The target is a VOC domain-containing protein from Pseudomonadota.

Target sequence: MIGYTMVGTADLKRAERFYDPLMTLIGQERCYCDEQVSSWGRTDDDKAPRFFACYPFDTRPASVGNGAMTAFLVESAGLIDRLFEIAMERGGSEEGKPGFRPQYGDGFYAAYVRDPDGNKLAFVCYDARTEKNAA

Starting minibinder sequence: DPHKRILIARLRARIERLEALAREVRGSDSEAAREFRRKVRRFRELLEEETPAALGELEYPAFHFAIMLYRRWKREQ

The predicted pose of the binder on its target:
Amino acid sequence: MIGYTMVGTADLKRAERFYDPLMTLIGQERCYCDEQVSSWGRTDDDKAPRFFACYPFDTRPASVGNGAMTAFLVESAGLIDRLFEIAMERGGSEEGKPGFRPQYGDGFYAAYVRDPDGNKLAFVCYDARTEKNAA
Amino acid sequence: DPHKRILIARLRARIERLEALAREVRGSDSEAAREFRRKVRRFRELLEEETPAALGELEYPAFHFAIMLYRRWKREQ
Repeated sequence: MIGYTMVGTADLKRAERFYDPLMTLIGQERCYCDEQVSSWGRTDDDKAPRFFACYPFDTRPASVGNGAMTAFLVESAGLIDRLFEIAMERGGSEEGKPGFRPQYGDGFYAAYVRDPDGNKLAFVCYDARTEKNAA
Repeated sequence: DPHKRILIARLRARIERLEALAREVRGSDSEAAREFRRKVRRFRELLEEETPAALGELEYPAFHFAIMLYRRWKREQ
């Protein structure tokens, strides 16, 4: 449904240090990069969705859009816990600890962070299960 | 406009790097190599045109998709 999204940064190397380990954990690779932009996605699929971090194309300073958020689909609650931990280690900030959100539906598990530039992100899994629920 | 000058300088440098890669593949008949060379030639034409519409076609995704063709060619070698 979404072909690609972009976030702006004031320090691209800092953004790369934040996003690289997160993208690797969800199976995405750095695709294109130069002094102004980096992109991530699956390199074995030319039409796979992409995520970009960049200095804005018009060369003006980056800003965070009020109300903007990118949610990454993640395959399990355990991976979301790991993504949140890594985001905190790599200069992100907490906007919602990992946990079930029953008001969104059974099995909805999410975490919310901001990257070092203040861009809001979510990690979401719609069908999270734990061994405790099976008992 | 100083922002336009910065943008053009960045685009020129980026396109020059892709042109160097296009020279690396120029002996190849592969579809990826041919399409990569065509895209890089088009980028140069757009940069030289310099109209707002032409420069707008040189947004970051254009270069991302071009480099994916070059990487496909590299894997095929």

All structures and binding effects described here are computed predictions, and none has been measured.

Round 1 evaluates R10K+L58H+E59M in the binder, which is predicted to bind far more weakly than the starting design. Originally, binder R10 rests against target Q36, while binder E59 lies against target F57 and binder L58 grazes the same ring. The variant cannot be placed reliably on the target, so there are no new contacts to compare and no single substitution to blame. The starting design remains the parent, meaning the best design so far, from which the next variant is made.

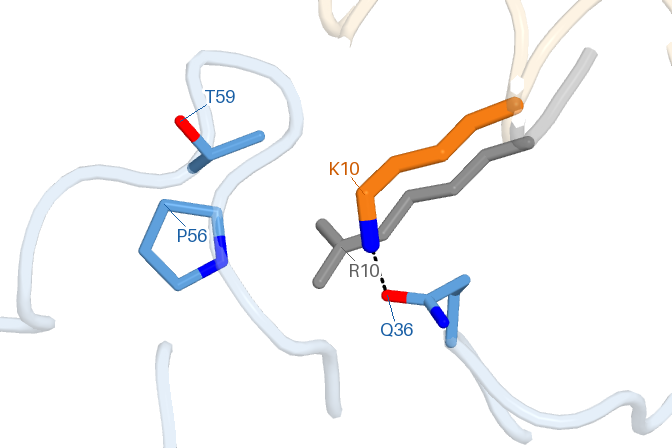
R10K near target Q36, P56 and T59, with the old side chain in gray, the new one in orange and target residues in blue. These views use one predicted model apiece and draw its polar contacts as dashes; the discussion ignores those that don't recur across predictions.

Round 2 tries L7M+L55A+Y60N, and the verdict is that predicted binding worsens. In the parent, binder L7 contacts target F57 and binder L55 skims it. Binder Y60 does much more, nestling among target Q36, V37, F52, C54 and F57 and hydrogen bonding to the backbone of Y55. A small, polar asparagine probably cannot fill that largely hydrophobic site, although the variant has no dependable pose and the other substitutions may contribute. The parent stays.

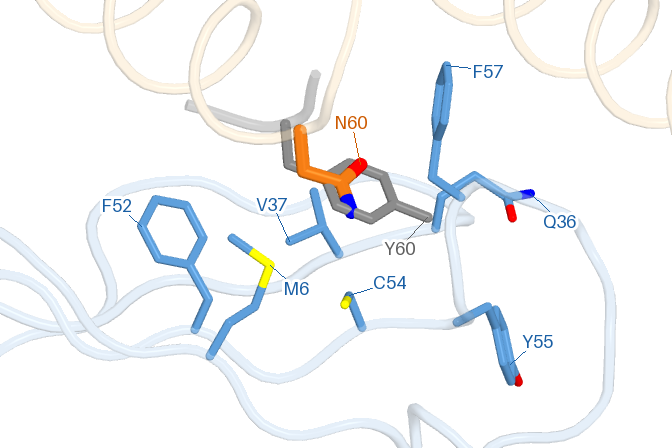
Y60N among target Q36, V37, F52, C54, Y55 and F57.

In round 3, the binder with I6E is predicted to be a comparable hit to the parent. This position on helix 1 touches target T59 with either side chain, which suggests that the contact does not need a hydrophobic residue. Binder R10 also reaches target T59, and binder L11 reaches target F57, without evident benefit. The substitution is not adopted in this round.

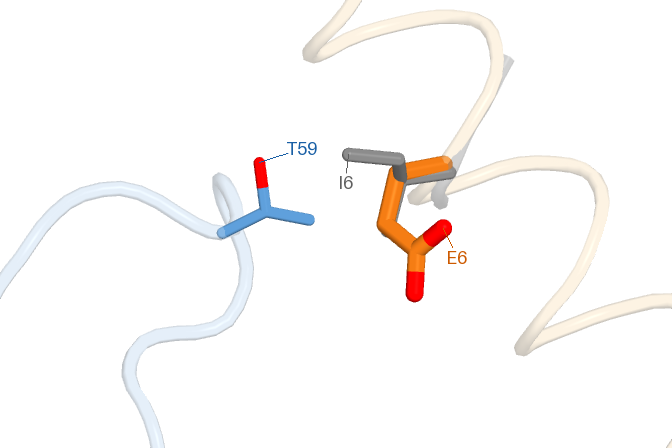
I6E beside target T59.

Round 4 flags L7V+R10H+E59A for a predicted loss of affinity. On helix 1, V7 keeps target F57 and adds D58, and binder H10 still meets target Q36. In the loop before helix 4, however, A59 hardly reaches target F57, which the longer glutamate covered. Uncovering that ring may outweigh the new contacts of binder L11 with target F57 and binder F65 with target Y4, but the three substitutions are not separated. None is kept.

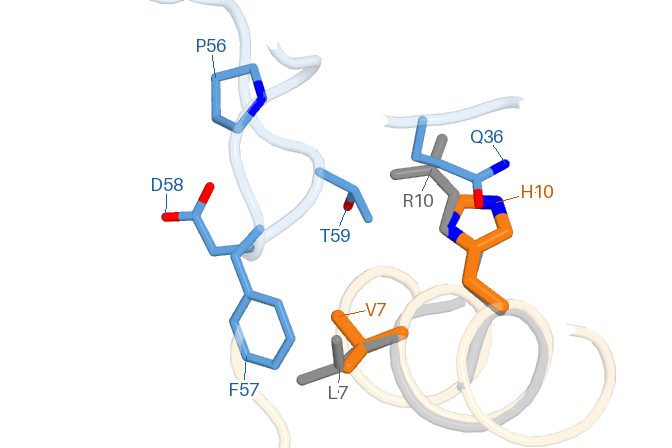
L7V and R10H near target Q36, F57, D58 and T59.

Swapping in I67S in round 5 is expected to leave an equally good binder of the target. On helix 4, serine touches target Y32 as isoleucine did, while neighbouring binder M68 loses its contact with target C31. A bulky hydrophobic side chain therefore seems dispensable at position 67. The parent retains isoleucine.

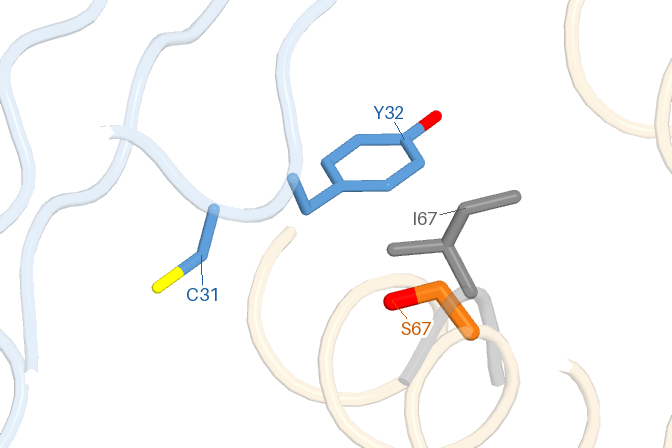
I67S beside target C31 and Y32.

In round 6, predicted affinity following H64V turns out higher. Binder H64, on helix 4, contacts target C31, Y32, R50 and F52 and hydrogen bonds to S39 and R50. Valine keeps only the aromatic partners, Y32 and F52. Around it, binder L11 gains target F57, binder F65 gains target Y4 and binder M68 gains target D46, while binder F63 loses target Y32.

One reading is that a compact nonpolar side chain seats the helix better against the two rings. Burying a polar group costs its interactions with water, and the histidine's hydrogen bonds may not have repaid that cost. H64V is carried forward in the new parent.

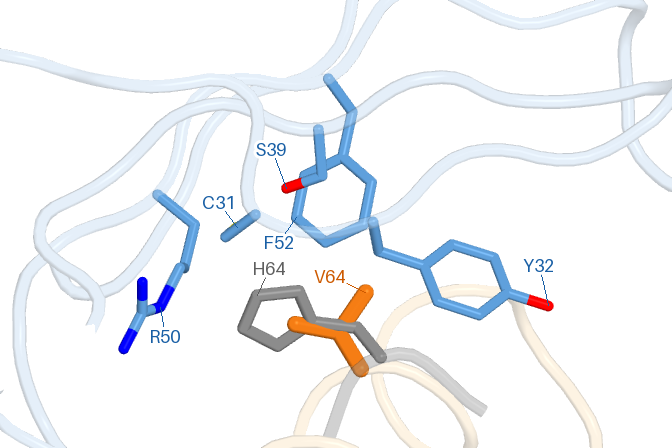
H64V among target C31, Y32, S39, R50 and F52.

Round 7 evaluates L7Q, and this binder is predicted to bind about as strongly as the parent. Glutamine preserves leucine's contact with target F57 and adds a hydrogen bond to its backbone, while binder H3 gains a backbone hydrogen bond with target T59. The added bonds may simply replace ones that these groups would make with water. The parent keeps L7.

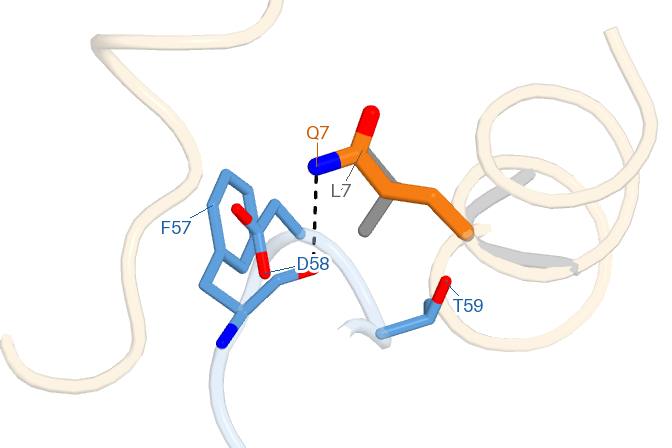
L7Q near target F57, D58 and T59.

For I6E+R10N+Y60P in round 8, the computed verdict is worse binding. Binder E6 still touches target T59, and binder N10 both contacts and hydrogen bonds to target Q36. The conspicuous change is at the start of helix 4, where P60 retains target V37 and F52 but gives up Q36, C54, F57 and the bond to the Y55 backbone. Proline has neither tyrosine's reach nor its hydroxyl, making it the likeliest cause. The parent is unchanged.

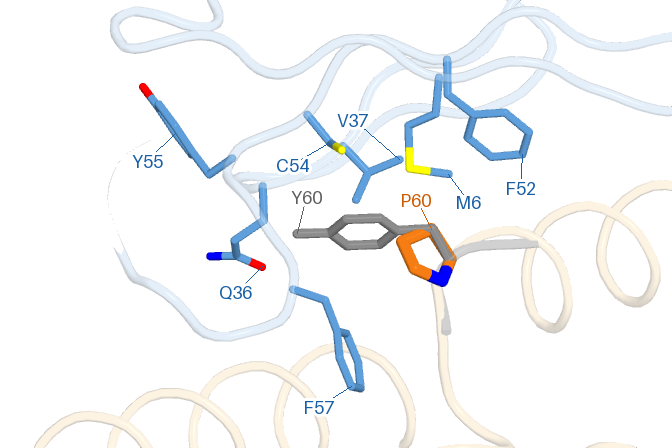
Y60P among target Q36, V37, F52, C54, Y55 and F57.

In round 9, the binder with R10N alone is modelled as a hit on a par with the parent. Asparagine lies against target Q36 as arginine did, so neither length nor positive charge appears necessary here. This strengthens the case that Y60P caused the loss in round 8. R10 stays in the parent.

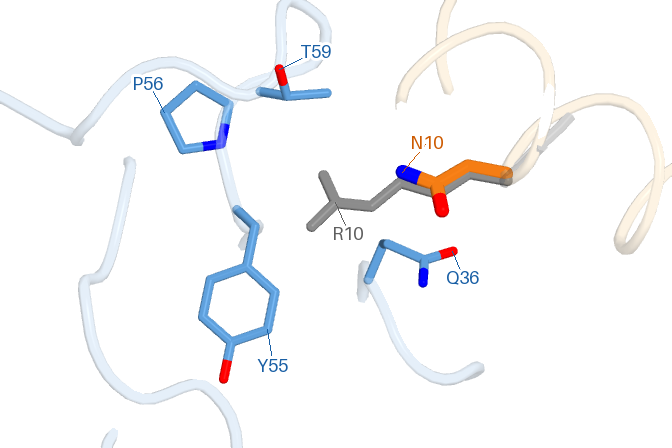
R10N near target Q36, Y55, P56 and T59.

Round 10 combines I6E+L7Q+Y60P and is flagged for a predicted drop in affinity. Binder E6 stays on target T59, now joined by binder R10, and binder Q7 again bonds to the backbone of target F57. Binder P60 touches target M6, V37 and F52 but leaves the rest of the tyrosine's site unengaged. Since I6E and L7Q were each neutral alone, the evidence again points to Y60P. The set is discarded.

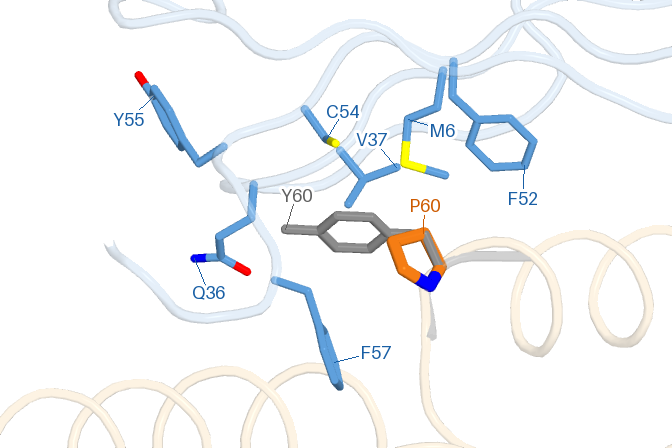
Y60P with target M6, V37, F52 and neighbouring residues.

Swapping in I6E+A13K+F63I in round 11 is predicted to make a stronger binder of the target. Binder E6 maintains the contact with target T59, which binder R10 also picks up. On helix 1, K13 just reaches target E35, where alanine had no stable contact, and may add a weak electrostatic attraction. On helix 4, I63 settles against target Y32, which binder F63 stopped touching in round 6.

Restoring that contact with a branched aliphatic side chain is a plausible explanation, given that I6E alone was neutral earlier, but F63I and A13K are not isolated. All three substitutions pass into the new parent.

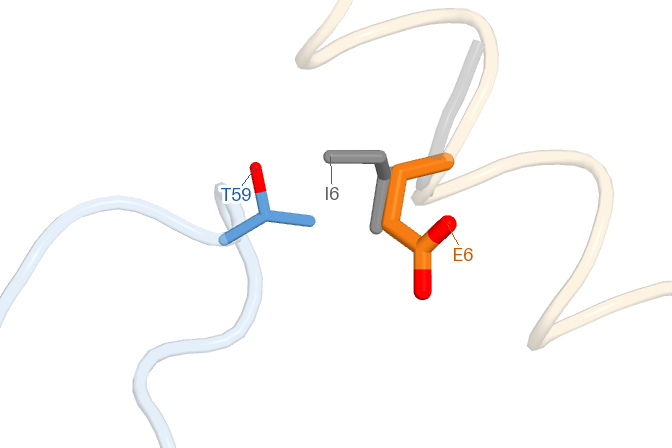
I6E next to target T59.

In round 12, computed affinity following M68R turns out lower. Binder M68, on helix 4, lies across target C31, D46 and R50. Arginine keeps D46 and hydrogen bonds to the backbones of target D46 and A48, but it brings a positive charge close to target R50. Binder P61 also loses target F52, and binder R75 loses its bond to the backbone of target T43. Repulsion and disturbed packing probably outweigh the new bonds, whereas neutral methionine can sit between opposite charges. M68 is retained.

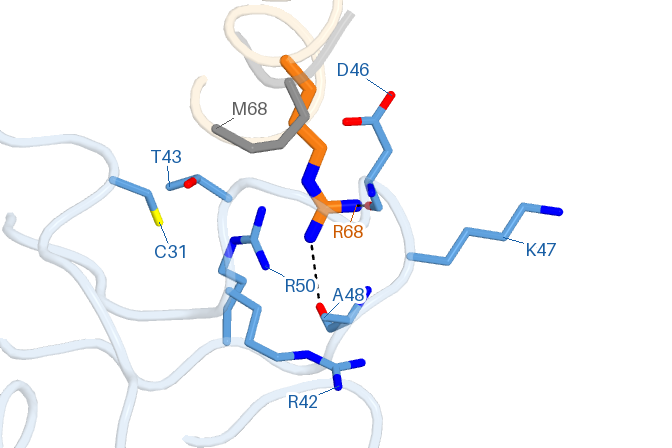
M68R near target C31, T43, D46, A48 and R50.

Round 13 evaluates R10N+L11T+R14K, all on helix 1, and this binder is predicted to bind more strongly than the parent. Binder N10 gives up target T59 but adds a hydrogen bond to Q36. Binder T11 only brushes target F57, where leucine made full contact. Binder K14 preserves the salt bridge to target D34 and the hydrogen bond to Q36, and now also rests against D34. Meanwhile, binder Y60 trades target M6 for P56.

Smaller side chains may let the helix fit this polar loop more closely. R10N was neutral alone on an earlier parent, so the gain may come from its companions or from the combination. This variant becomes the parent.

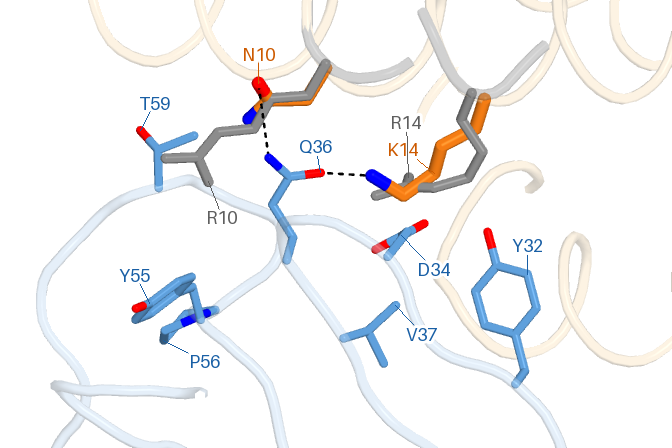
R14K and R10N near target Y32, D34, Q36 and T59.

The verdict on L7F+L55F+R72A in round 14 is that modelled binding worsens. Binder F7 keeps target F57 and adds D58, while F55, on binder helix 3, remains as marginal to target F57 as leucine was. On helix 4, A72 loses the salt bridge to target D46 and makes no lasting contact in its place. Binder Y60 also slips away from target P56. The missing charge pair is a reasonable suspect, though the added aromatic bulk could matter too. The parent stands.

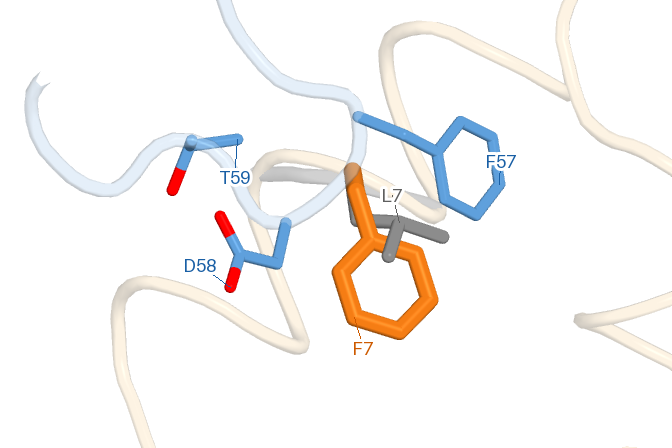
L7F beside target F57, D58 and T59.

In round 15, the binder with Y60K is predicted to be a far weaker hit than the parent. Tyrosine engages target Q36, V37, F52, C54, P56, F57 and the Y55 backbone, whereas lysine finds no stable partner. The damage spreads along helix 4, with binder I63 losing target Y32 and binder M68 losing target C31 and R50. This single substitution is the clearest evidence that Y60 anchors the interface, presumably because its ring fills a site where a charge is costly to bury. Y60 stays.

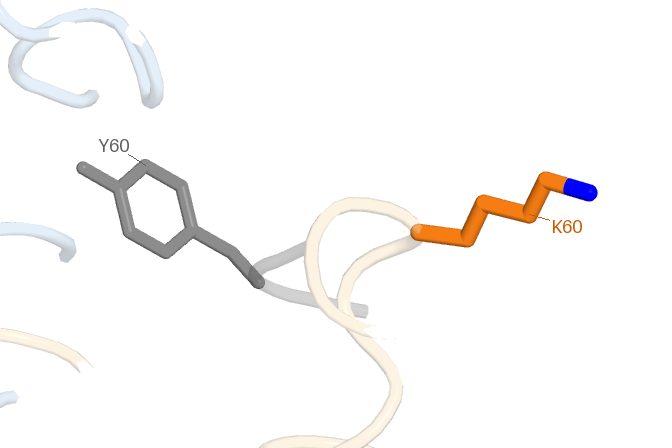
Y60K with the old binder laid onto the new pose, and no target residue near enough to be drawn.

Round 16 flags K14R+M68I+R72K for an expected loss of affinity. Binder R14 keeps the polar bonds to target D34 and Q36 but lacks lysine's close fit against D34. Binder I68 holds target D46 and no longer reaches C31 or R50, while binder K72 fails to maintain the salt bridge to target D46. Binder Y60 loses target P56, although binder H3 gains a backbone hydrogen bond with target T59. Each substitution removes something, and the shorter reach at positions 68 and 72 may explain part of the result. None is carried forward.

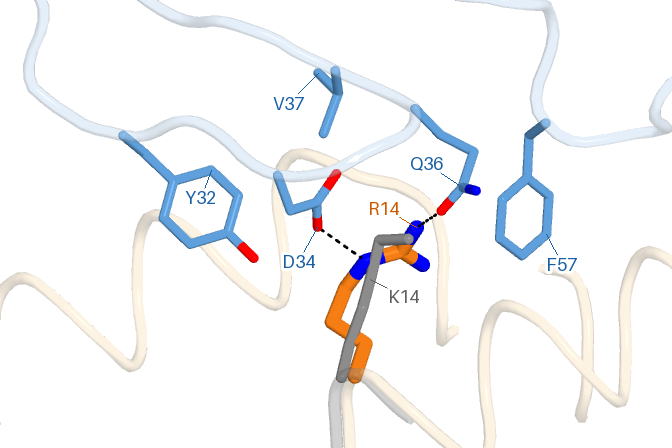
K14R near target Y32, D34, Q36, V37 and F57.

Swapping in L7V+L55A+P61K in round 17 is expected to leave a weaker binder of the target. Binder V7 touches target F57 and D58, and binder position 55 stays peripheral. Near the start of helix 4, P61 fits against target Y4, M6 and F52, of which lysine keeps only Y4. Binder Y60 also loses target F52 and P56, though binder R71 gains contact with target C31. A long, charged residue probably suits this hydrophobic patch poorly and unsettles the adjacent anchor, but P61K is not tested alone. The parent is kept.

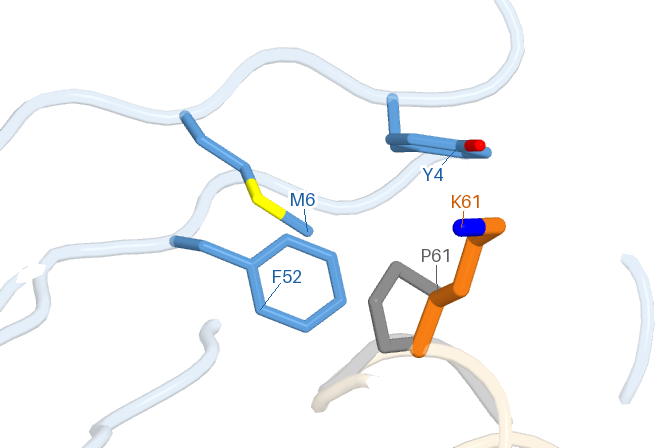
P61K beside target Y4, M6 and F52.

In round 18, predicted affinity following E6Q+E59P+R75E comes out lower. Binder Q6 still meets target T59, but binder P59 scarcely reaches target F57, and binder Y60 loses target P56. At the far end of helix 4, R75 contacts target D44 and bonds to the backbone of T43. Glutamate does neither and may be repelled by that acidic loop. Either E59P or R75E could account for the decline, and the parent stays as it is.

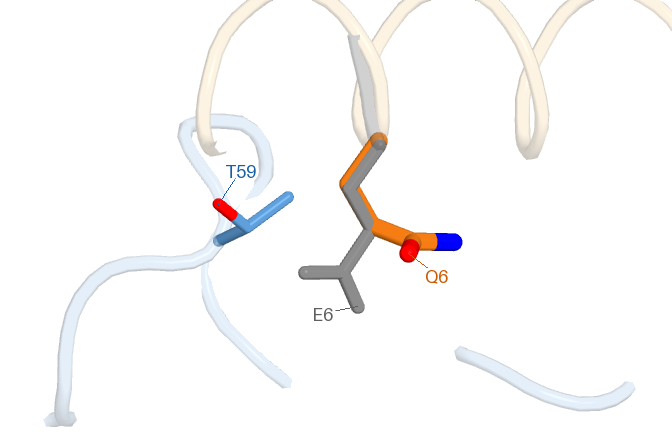
E6Q beside target T59.

Round 19 evaluates D1L+E59P+I63V, and this binder is predicted to bind more weakly than the parent. At the binder's N terminus, L1 loses only a glancing contact with target R60, and binder V63 still touches target Y32. As in round 18, binder P59 largely withdraws from target F57 and binder Y60 loses target P56. The repetition implicates E59P, perhaps because proline both shortens the side chain and constrains the loop, although the smaller residue at position 63 may contribute. The variant is not adopted.

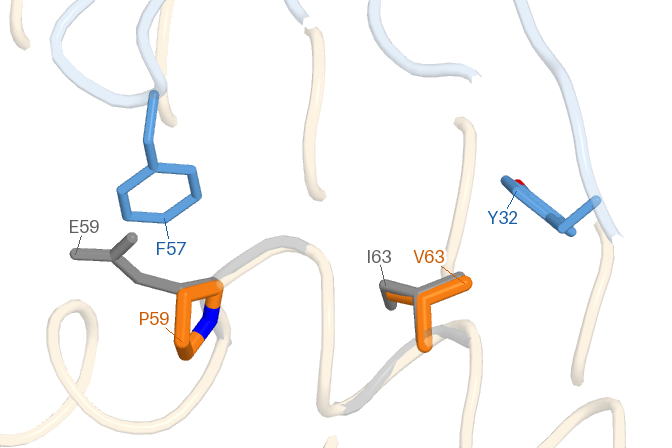
I63V and E59P with target Y32 and F57.

The best design overall is the parent made in round 13. It carries I6E+R10N+L11T+A13K+R14K+F63I+H64V, has a confidently modelled interface and is predicted to bind far better than the starting design.

Final sequence: DPHKRELIANTRKKIERLEALAREVRGSDSEAAREFRRKVRRFRELLEEETPAALGELEYPAIVFAIMLYRRWKREQ

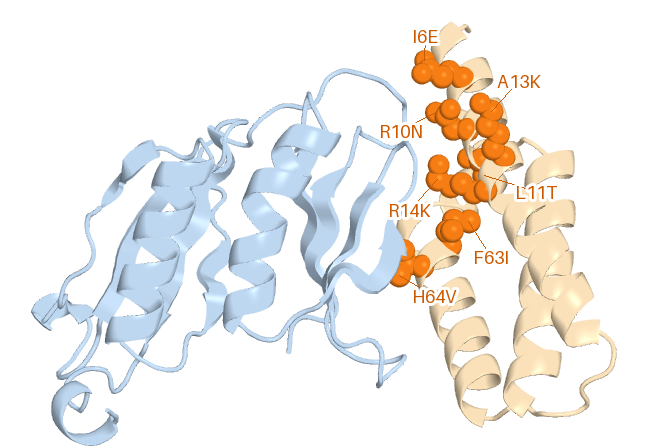
The final complex, with the target in pale blue, the binder in pale orange and side chains that differ from the start as orange spheres.

The predictions favor a binder that lays helix 4 across the target's aromatic surface. Its centre is a tyrosine at binder position 60, reaching target V37, F52, C54 and F57 and bonding to the Y55 backbone. Beside it, binder P61 covers target Y4, M6 and F52, and binder E59 has the length to lie against target F57. Valine is preferred to histidine at position 64, despite forming no side-chain hydrogen bonds. Isoleucine at 63 suits target Y32, though its support comes from combined substitutions.

Around this core, the favored design has a long, neutral methionine at 68 and arginines at 72 and 75 facing the target's acidic loop at D44 and D46. On helix 1, N10 and K14, introduced together with T11, engage target Q36 and D34. Binder positions 6, 7 and 67 each tolerate a polar replacement with little predicted effect.

The predictions argue most strongly against replacing binder Y60, since every variant that does so fares worse. They also disfavor arginine at 68, next to target R50. With less certainty, because the substitutions came in groups, they warn against lysine at 61, any of the tested replacements at 59, and removing the arginines at 72 and 75. Across these rounds, preserving nonpolar fit around the anchor is a better guide to predicted affinity than adding hydrogen bonds.